The target is a carph-isopro domain-containing protein from Paracoccus.

Target sequence: MTYAHRIIQKFGGVRAAAAACRKAPSTVQGWKDRGSIPDAEKPLVLAAAIRNGIAISRDDFWPIDSTTSEDAA

Starting nanobody, numbered sequentially along the chain: QVQLQESGGGLVQAGGSLRLSCAASERISSLYLVGWFRQAPGREREFLAQILLSNDETYYAESVKDRTTISRDNAKNTVYLEMNNLNADDTGIYFCAALKVSRGSSFRLSLYWGQGTQVTVSS

Computed backbone of the complex, before any changes:
Amino acid sequence: MTYAHRIIQKFGGVRAAAAACRKAPSTVQGWKDRGSIPDAEKPLVLAAAIRNGIAISRDDFWPIDSTTSEDAA
Amino acid sequence: QVQLQESGGGLVQAGGSLRLSCAASERISSLYLVGWFRQAPGREREFLAQILLSNDETYYAESVKDRTTISRDNAKNTVYLEMNNLNADDTGIYFCAALKVSRGSSFRLSLYWGQGTQVTVSS
């Protein structure tokens, strides 16, 4: 299970995550299908998690073995 | 390091209003968002309101949205929380928090909390 899929499940699925993030369901489905959330969207997703009392941290947005300087911004 | 300082707490009569300020140690325009939370004794911290600083988009908890306003003043480097029609359930410690996005050599998300300000609602 990819990190994007895991995060979306924490919201309660694609439609729930889309509502929480104020995004179209198709946009969130794209994140799930790719297994990644664009870096530009990660702060918005975290903000939505905070608003909804969902336990998501920056560590949930990365593979286990840490971030490199080559990350897509 | 972003340092946040809440002010404006104290004793308020039921039915009254509160106006809290959150002052930041750096320009608030450099932050992604600021939010307000509260914690009553023996309860979990509760989200109240949040403002995205790039576009002023606002979000409110359903339980308080009808009587709550979050706003900002860039010149004073401050984010405000106003809440009307207070009752005893509004008693607690009110916190502001800021999310900062850093895009230097790597992408980073940092969440900073203030120390809190006590609000007490008397009947």

All structures and outcomes here come from comparing computer predictions, not from measurements.

The first candidate mutates the nanobody's Thr58 to Ser in CDR2 and Leu109 to Asn in CDR3, and the modelled interface deteriorates. No reliable pose emerges. Thr58 had no stable contact, whereas Leu109 lay against the target's Lys42, Pro43 and Phe61, so putting a polar amide on that greasy surface is the likelier cause.

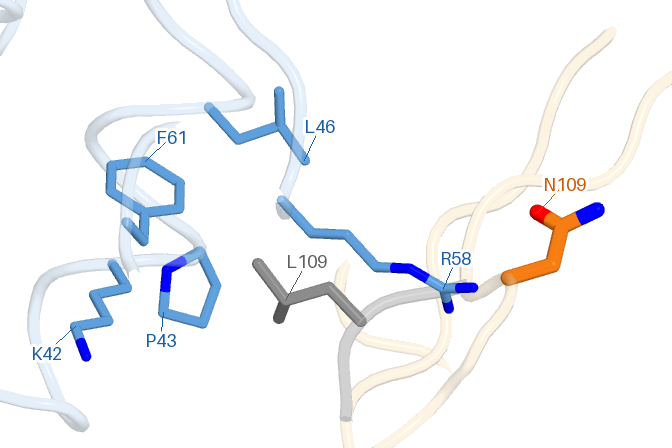
Leu109 to Asn on the earlier pose near Lys42, Pro43 and Phe61, with the old side chain gray, the new one orange and target residues blue. Dashes in these pictures mark polar contacts in a single prediction; the text counts only contacts that most of the models share.

Tyr32 to Leu in CDR1, with Ser105 to Gly in CDR3, is disfavored by the calculation. The binder can no longer be placed with confidence. Tyr32 rested on the target's Pro43, and aromatic rings suit proline well, though a more flexible CDR3 could also be responsible.

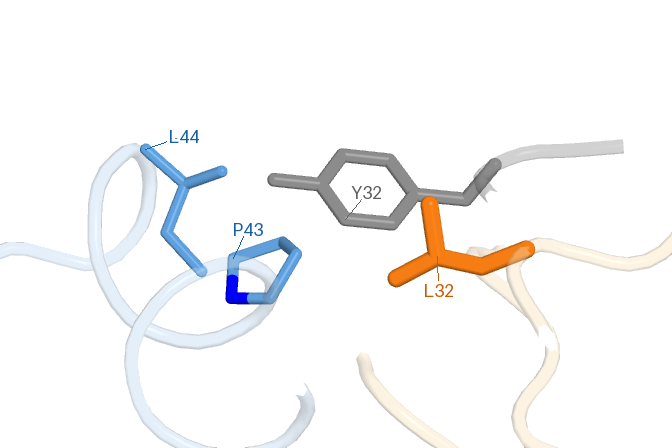
Tyr32 to Leu beside the target's Pro43 and Leu44.

Ser106 to Asp in CDR3 leaves the prediction about level, so the starting design remains the current lead. Neither side chain holds a target contact. The binder's Gln50 loses its hydrogen bond to the backbone of the target's Ala47, at little apparent cost.

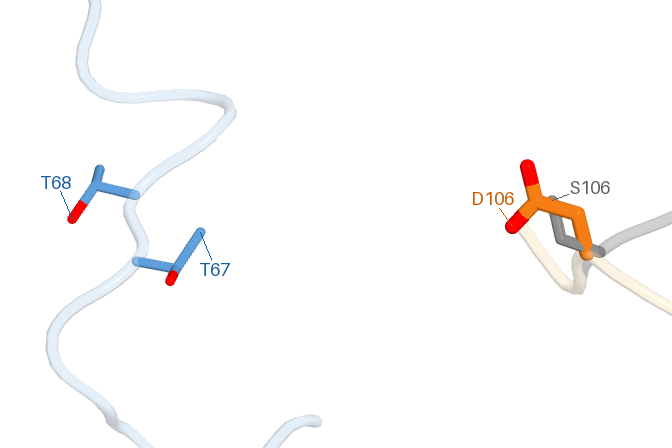
Ser106 to Asp, with the target's Thr67 and Thr68.

Combining Ser106 to Asp with Phe107 to Ser and Ser110 to Asn comes out behind, with no dependable pose. Asp106 was harmless alone, and Ser110 only grazed the target's Arg58. Suspicion falls on losing Phe107, whose ring covered the target's Asp39, Lys42 and Pro43.

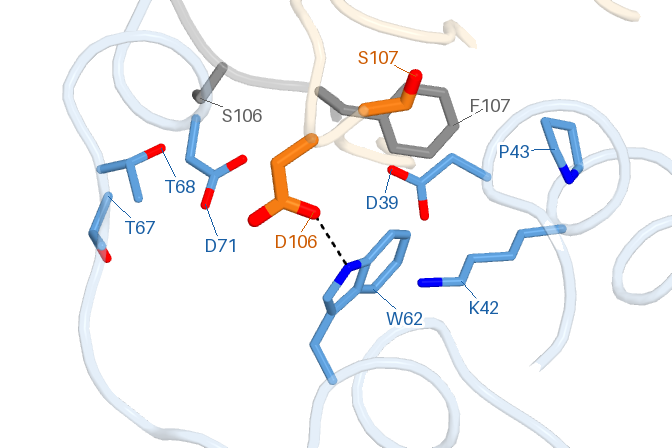
Phe107 to Ser and Ser106 to Asp near the target's Asp39, Lys42, Pro43 and Trp62.

With Arg108 to Asn alone in CDR3, the modelled interface improves, and this becomes the current lead. The arginine had no lasting contact, while asparagine hydrogen-bonds to the target's Arg58, and the binder's Leu109 now reaches the target's Trp62. A neutral hydrogen-bond acceptor plausibly suits Arg58 better than another positive charge.

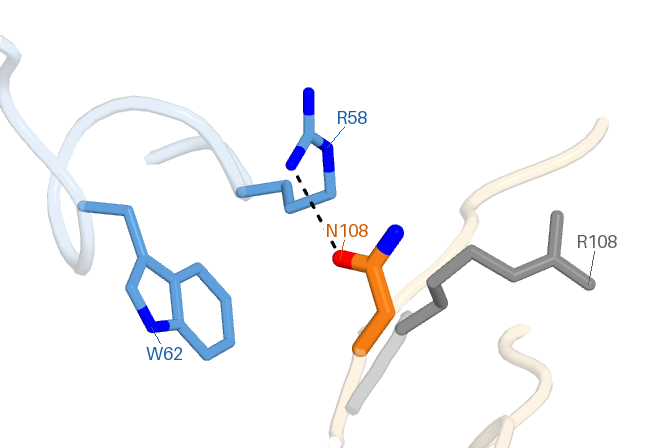
Arg108 to Asn, with the target's Arg58 and Trp62.

Glu57 to Asp in CDR2, paired with Leu109 to Met, is favored by the calculation, and both are carried forward. The shorter acid gives up a salt bridge to the target's Arg22. Met109 keeps the target's Lys42, Pro43, Leu46 and Phe61, trades Trp62 for Arg58, and hydrogen-bonds to Arg58 through its backbone. That new grip may outweigh the lost bridge, though neither mutation is tested alone.

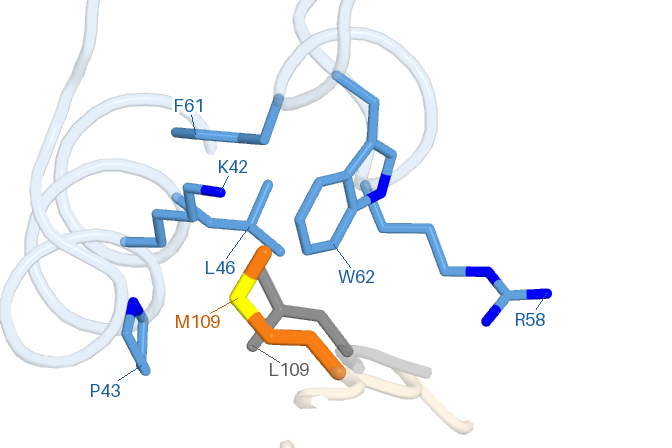
Leu109 to Met among the target's Lys42, Pro43, Leu46, Arg58 and Phe61.

A candidate with Gln50 to Ile, Leu99 to Phe and Phe107 to Leu is far less likely to bind, by the model. Its pose is uncertain. Isoleucine cannot reproduce the hydrogen bond from Gln50, in CDR2, to the target's Arg51, and both CDR3 mutations reshape side chains that lay on the target's Pro43. Any of the three could be responsible.

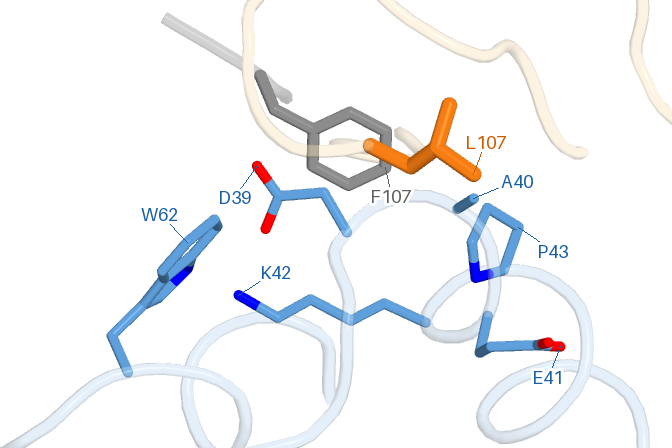
Phe107 to Leu on the earlier pose, near the target's Asp39, Lys42, Pro43 and Trp62.

Phe107 to Lys by itself falls far behind in the prediction. The ring touched the target's Asp39, Lys42, Pro43 and Trp62, but lysine keeps only Trp62. A flexible, charged chain seems a poor substitute for a broad nonpolar face, particularly near the target's own lysine.

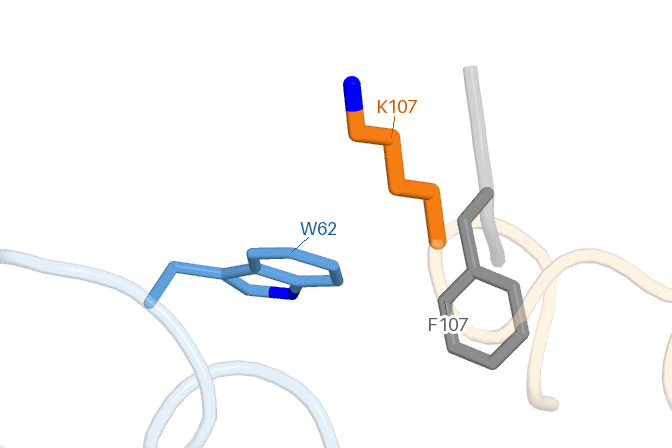
Phe107 to Lys beside the target's Trp62, with the old binder laid onto the new pose.

When Asp57 to Arg, Asn108 to Arg and Met109 to Ala are combined, the modelled interface deteriorates. Position 57 stays out of contact, both hydrogen bonds to the target's Arg58 disappear, and Ala109 only brushes the target's Leu46. The binder shifts, and the contacts it recovers with the target's Leu46 and Ala47 apparently fail to compensate.

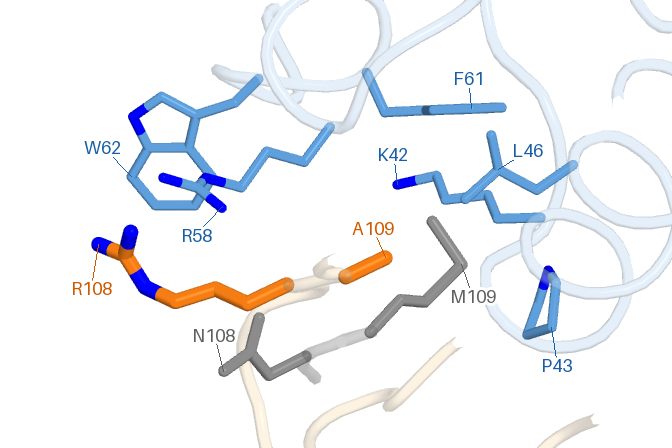
Met109 to Ala and Asn108 to Arg near the target's Leu46, Arg58 and Trp62.

Lys100 to Arg in CDR3, again with Asn108 to Arg and Met109 to Ala, is disfavored. Neither residue at 100 engages the target. The bonds to the target's Arg58 vanish once more, and the binder's Leu111 leaves the target's Ile50. The repeated result points to the shared mutations at 108 and 109 without separating them.

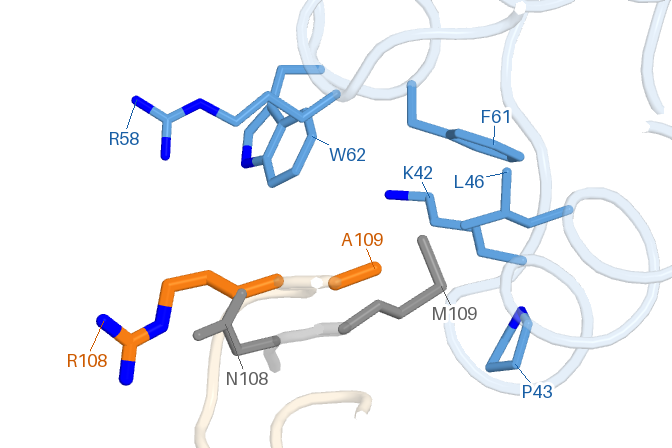
Met109 to Ala and Asn108 to Arg, with the target's Leu46, Arg58 and Phe61.

Tyr59 to Ser, Leu99 to Trp and Phe107 to Leu together come out far behind, without a trustworthy pose. Tyr59, in CDR2, lay against the target's Arg22 and Arg51. This candidate removes that ring and the one at 107 while adding bulk at 99, so the damage cannot be apportioned.

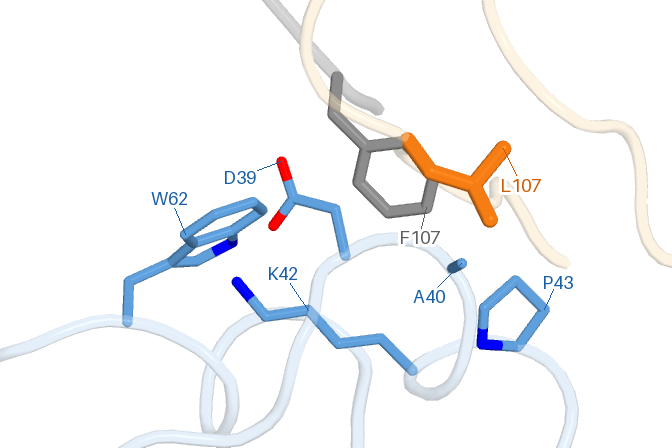
Phe107 to Leu on the earlier pose, beside the target's Lys42, Pro43 and Trp62.

Leu99 to Glu, Phe107 to Asn and Leu111 to Tyr, all in CDR3, are strongly disfavored as a set. The model finds no convincing placement. The two leucines met the target's Pro43 and Ile50 respectively, and making three nonpolar contact residues more polar probably suits this hydrophobic helix face badly.

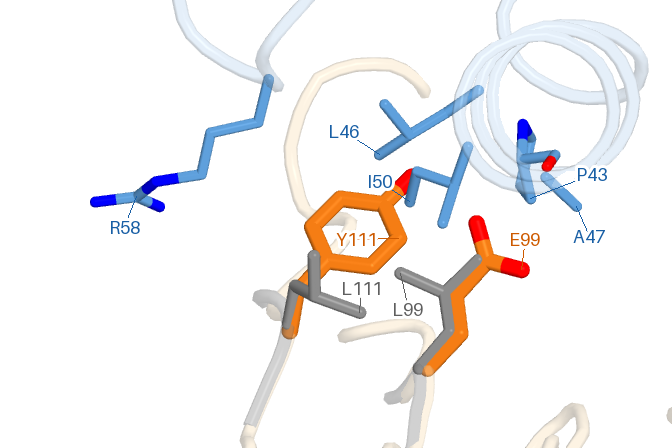
Leu111 to Tyr and Leu99 to Glu on the earlier pose, near the target's Pro43, Leu46 and Ile50.

With Phe107 to His and Met109 to Trp, the modelled interface deteriorates sharply and the pose becomes unreliable. Both original residues touched the target's Lys42 and Pro43. Histidine is smaller and more polar than phenylalanine, and given the earlier results at 107, this outcome need not count against Trp109.

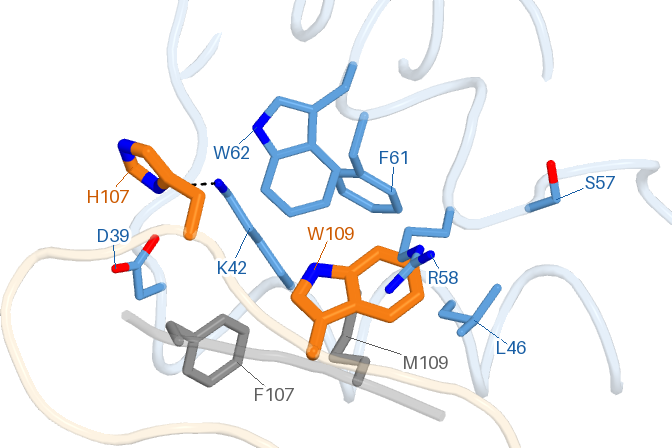
Met109 to Trp and Phe107 to His near the target's Lys42, Leu46, Arg58 and Phe61.

Leu99 to Gly alone makes binding far less likely, by the model, and no firm pose remains. Glycine removes the side chain that touched the target's Pro43. It also frees the backbone at the base of CDR3, so the loop's shape may suffer too.

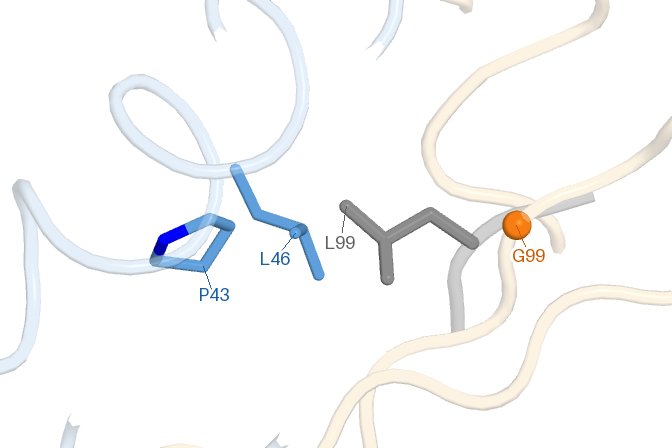
Leu99 to Gly beside the target's Pro43 and Leu46.

Leu33 to Ala in CDR1, Ser106 to Asp and Met109 to Ala come out ahead, and all three enter the current lead. Position 33 loses a faint contact with the target's Ala47, and Ala109 gives up most of methionine's contacts. However, Asp106 now leans on the target's Trp62, while the binder's Tyr32 gains contacts with the target's Ala47 and Leu44, including a hydrogen bond to the Leu44 backbone. Trimming Leu33 may let CDR1 settle closer. Ala109 is evidently tolerated here, where Asn108 is retained.

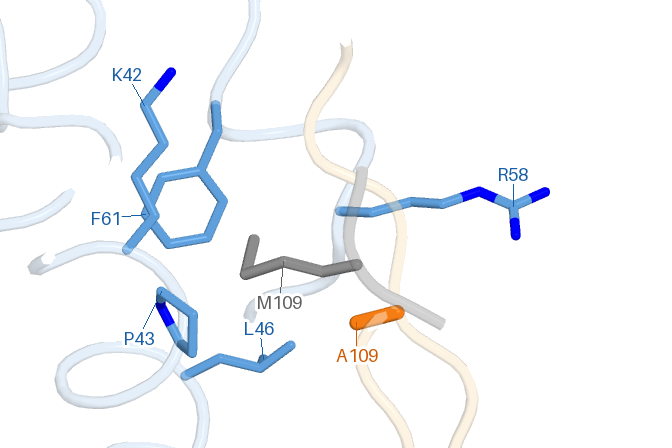
Met109 to Ala among the target's Lys42, Pro43, Leu46, Arg58 and Phe61.

The calculation disfavors Leu52 to Asp in CDR2 combined with Asn108 to Asp and Ala109 to Val. Asp108 forms a salt bridge with the target's Arg58 and Val109 meets the target's Leu46, both seemingly useful. Yet the binder's Tyr32, Gln50 and residue 52 lose contacts with the target's Ala47, and its Leu99 leaves Leu46. Loosening along that helix may outweigh the new charge pair.

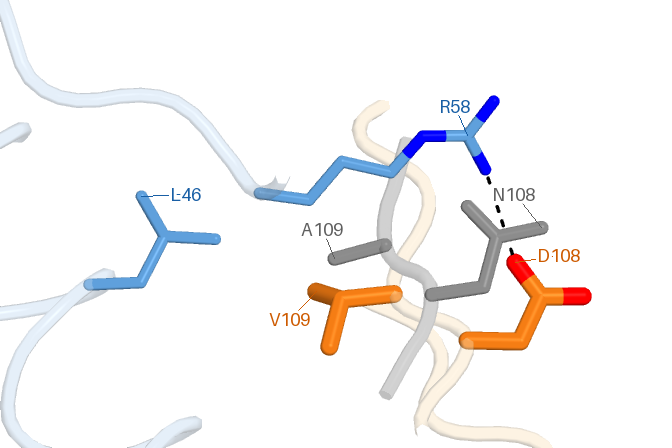
Ala109 to Val and Asn108 to Asp, with the target's Leu46 and Arg58.

Tyr59 to Ser, now on its own, comes out far behind and leaves the pose unresolved. Serine keeps a hydroxyl but lacks the ring that lay against the target's Arg22 and Arg51. Aromatic faces pair well with arginine's flat, charged group, which likely explains the loss.

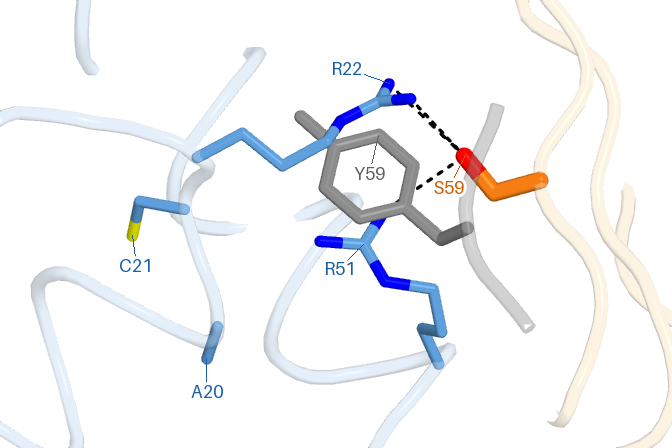
Tyr59 to Ser near the target's Arg22 and Arg51.

Tyr59 to Phe, Leu99 to Ile and Ala109 to Trp improve the modelled interface, giving a new current lead. Phe59 keeps both of those arginine contacts, suggesting the hydroxyl is dispensable. Ile99 holds the target's Ala47 and Ile50 but releases Leu46. Trp109 spreads across the target's Leu46, Ile56, Ser57 and Arg58 and restores the backbone hydrogen bond to Arg58. That added surface is a plausible, though unisolated, source of the gain.

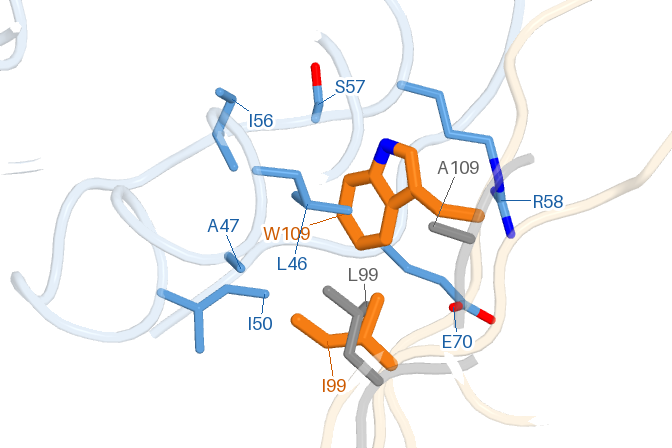
Ala109 to Trp and Leu99 to Ile among the target's Leu46, Ala47, Ile50, Ile56 and Arg58.

Phe107 to Asn is heavily disfavored by the calculation. The ring's contacts with the target's Lys42, Pro43, Leu46 and Phe61 give way to one with Trp62, and the binder's Trp109 slips off the target's Ile56. A small amide apparently cannot fill this hydrophobic site.

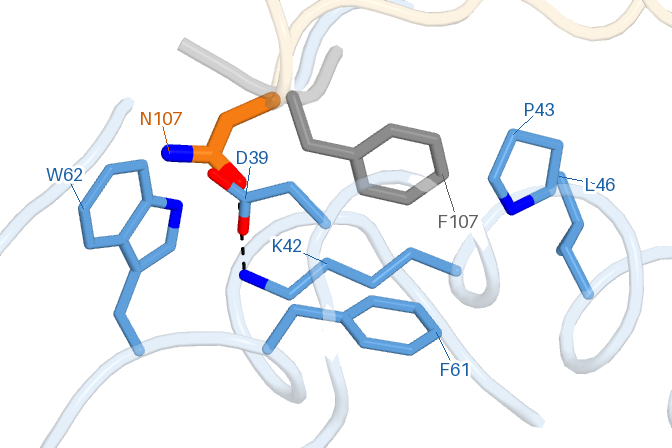
Phe107 to Asn near the target's Lys42, Pro43, Leu46, Phe61 and Trp62.

The best design overall is therefore the lead that introduced Phe59, Ile99 and Trp109, and it also carries Ala33, Asp57, Asp106 and Asn108. It comes out far ahead of the start in the prediction, with a confidently modelled interface.

Final sequence: QVQLQESGGGLVQAGGSLRLSCAASERISSLYAVGWFRQAPGREREFLAQILLSNDDTFYAESVKDRTTISRDNAKNTVYLEMNNLNADDTGIYFCAAIKVSRGSDFNWSLYWGQGTQVTVSS

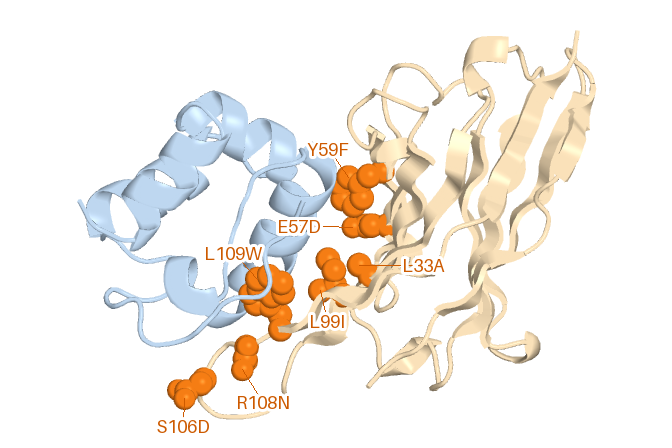
The whole final complex, with the target pale blue, the binder pale orange and side chains that differ from the start as orange spheres.

The predictions favor a binder that covers the target's helix from Lys42 to Arg51 with nonpolar and aromatic side chains. The clearest requirements are Phe107 against the target's Lys42, Pro43, Leu46 and Phe61, an aromatic ring at 59 against the target's Arg22 and Arg51, and Leu or Ile at 99 on the helix face. The target's Arg58 is well served by Asn108 and the backbone of residue 109. That position accepts several nonpolar sizes depending on its neighbors, with Trp in the best design. With less direct evidence, the model also favors keeping Tyr32 at the target's Pro43 and Leu44, Gln50 bonded to Arg51, and Leu111 on Ile50.

The calculations argue against replacing Phe107, shrinking 59 to Ser or 99 to Gly, and returning Arg to 108. Salt bridges alone are a poor guide here, since one favored candidate loses a bridge and a disfavored one gains one.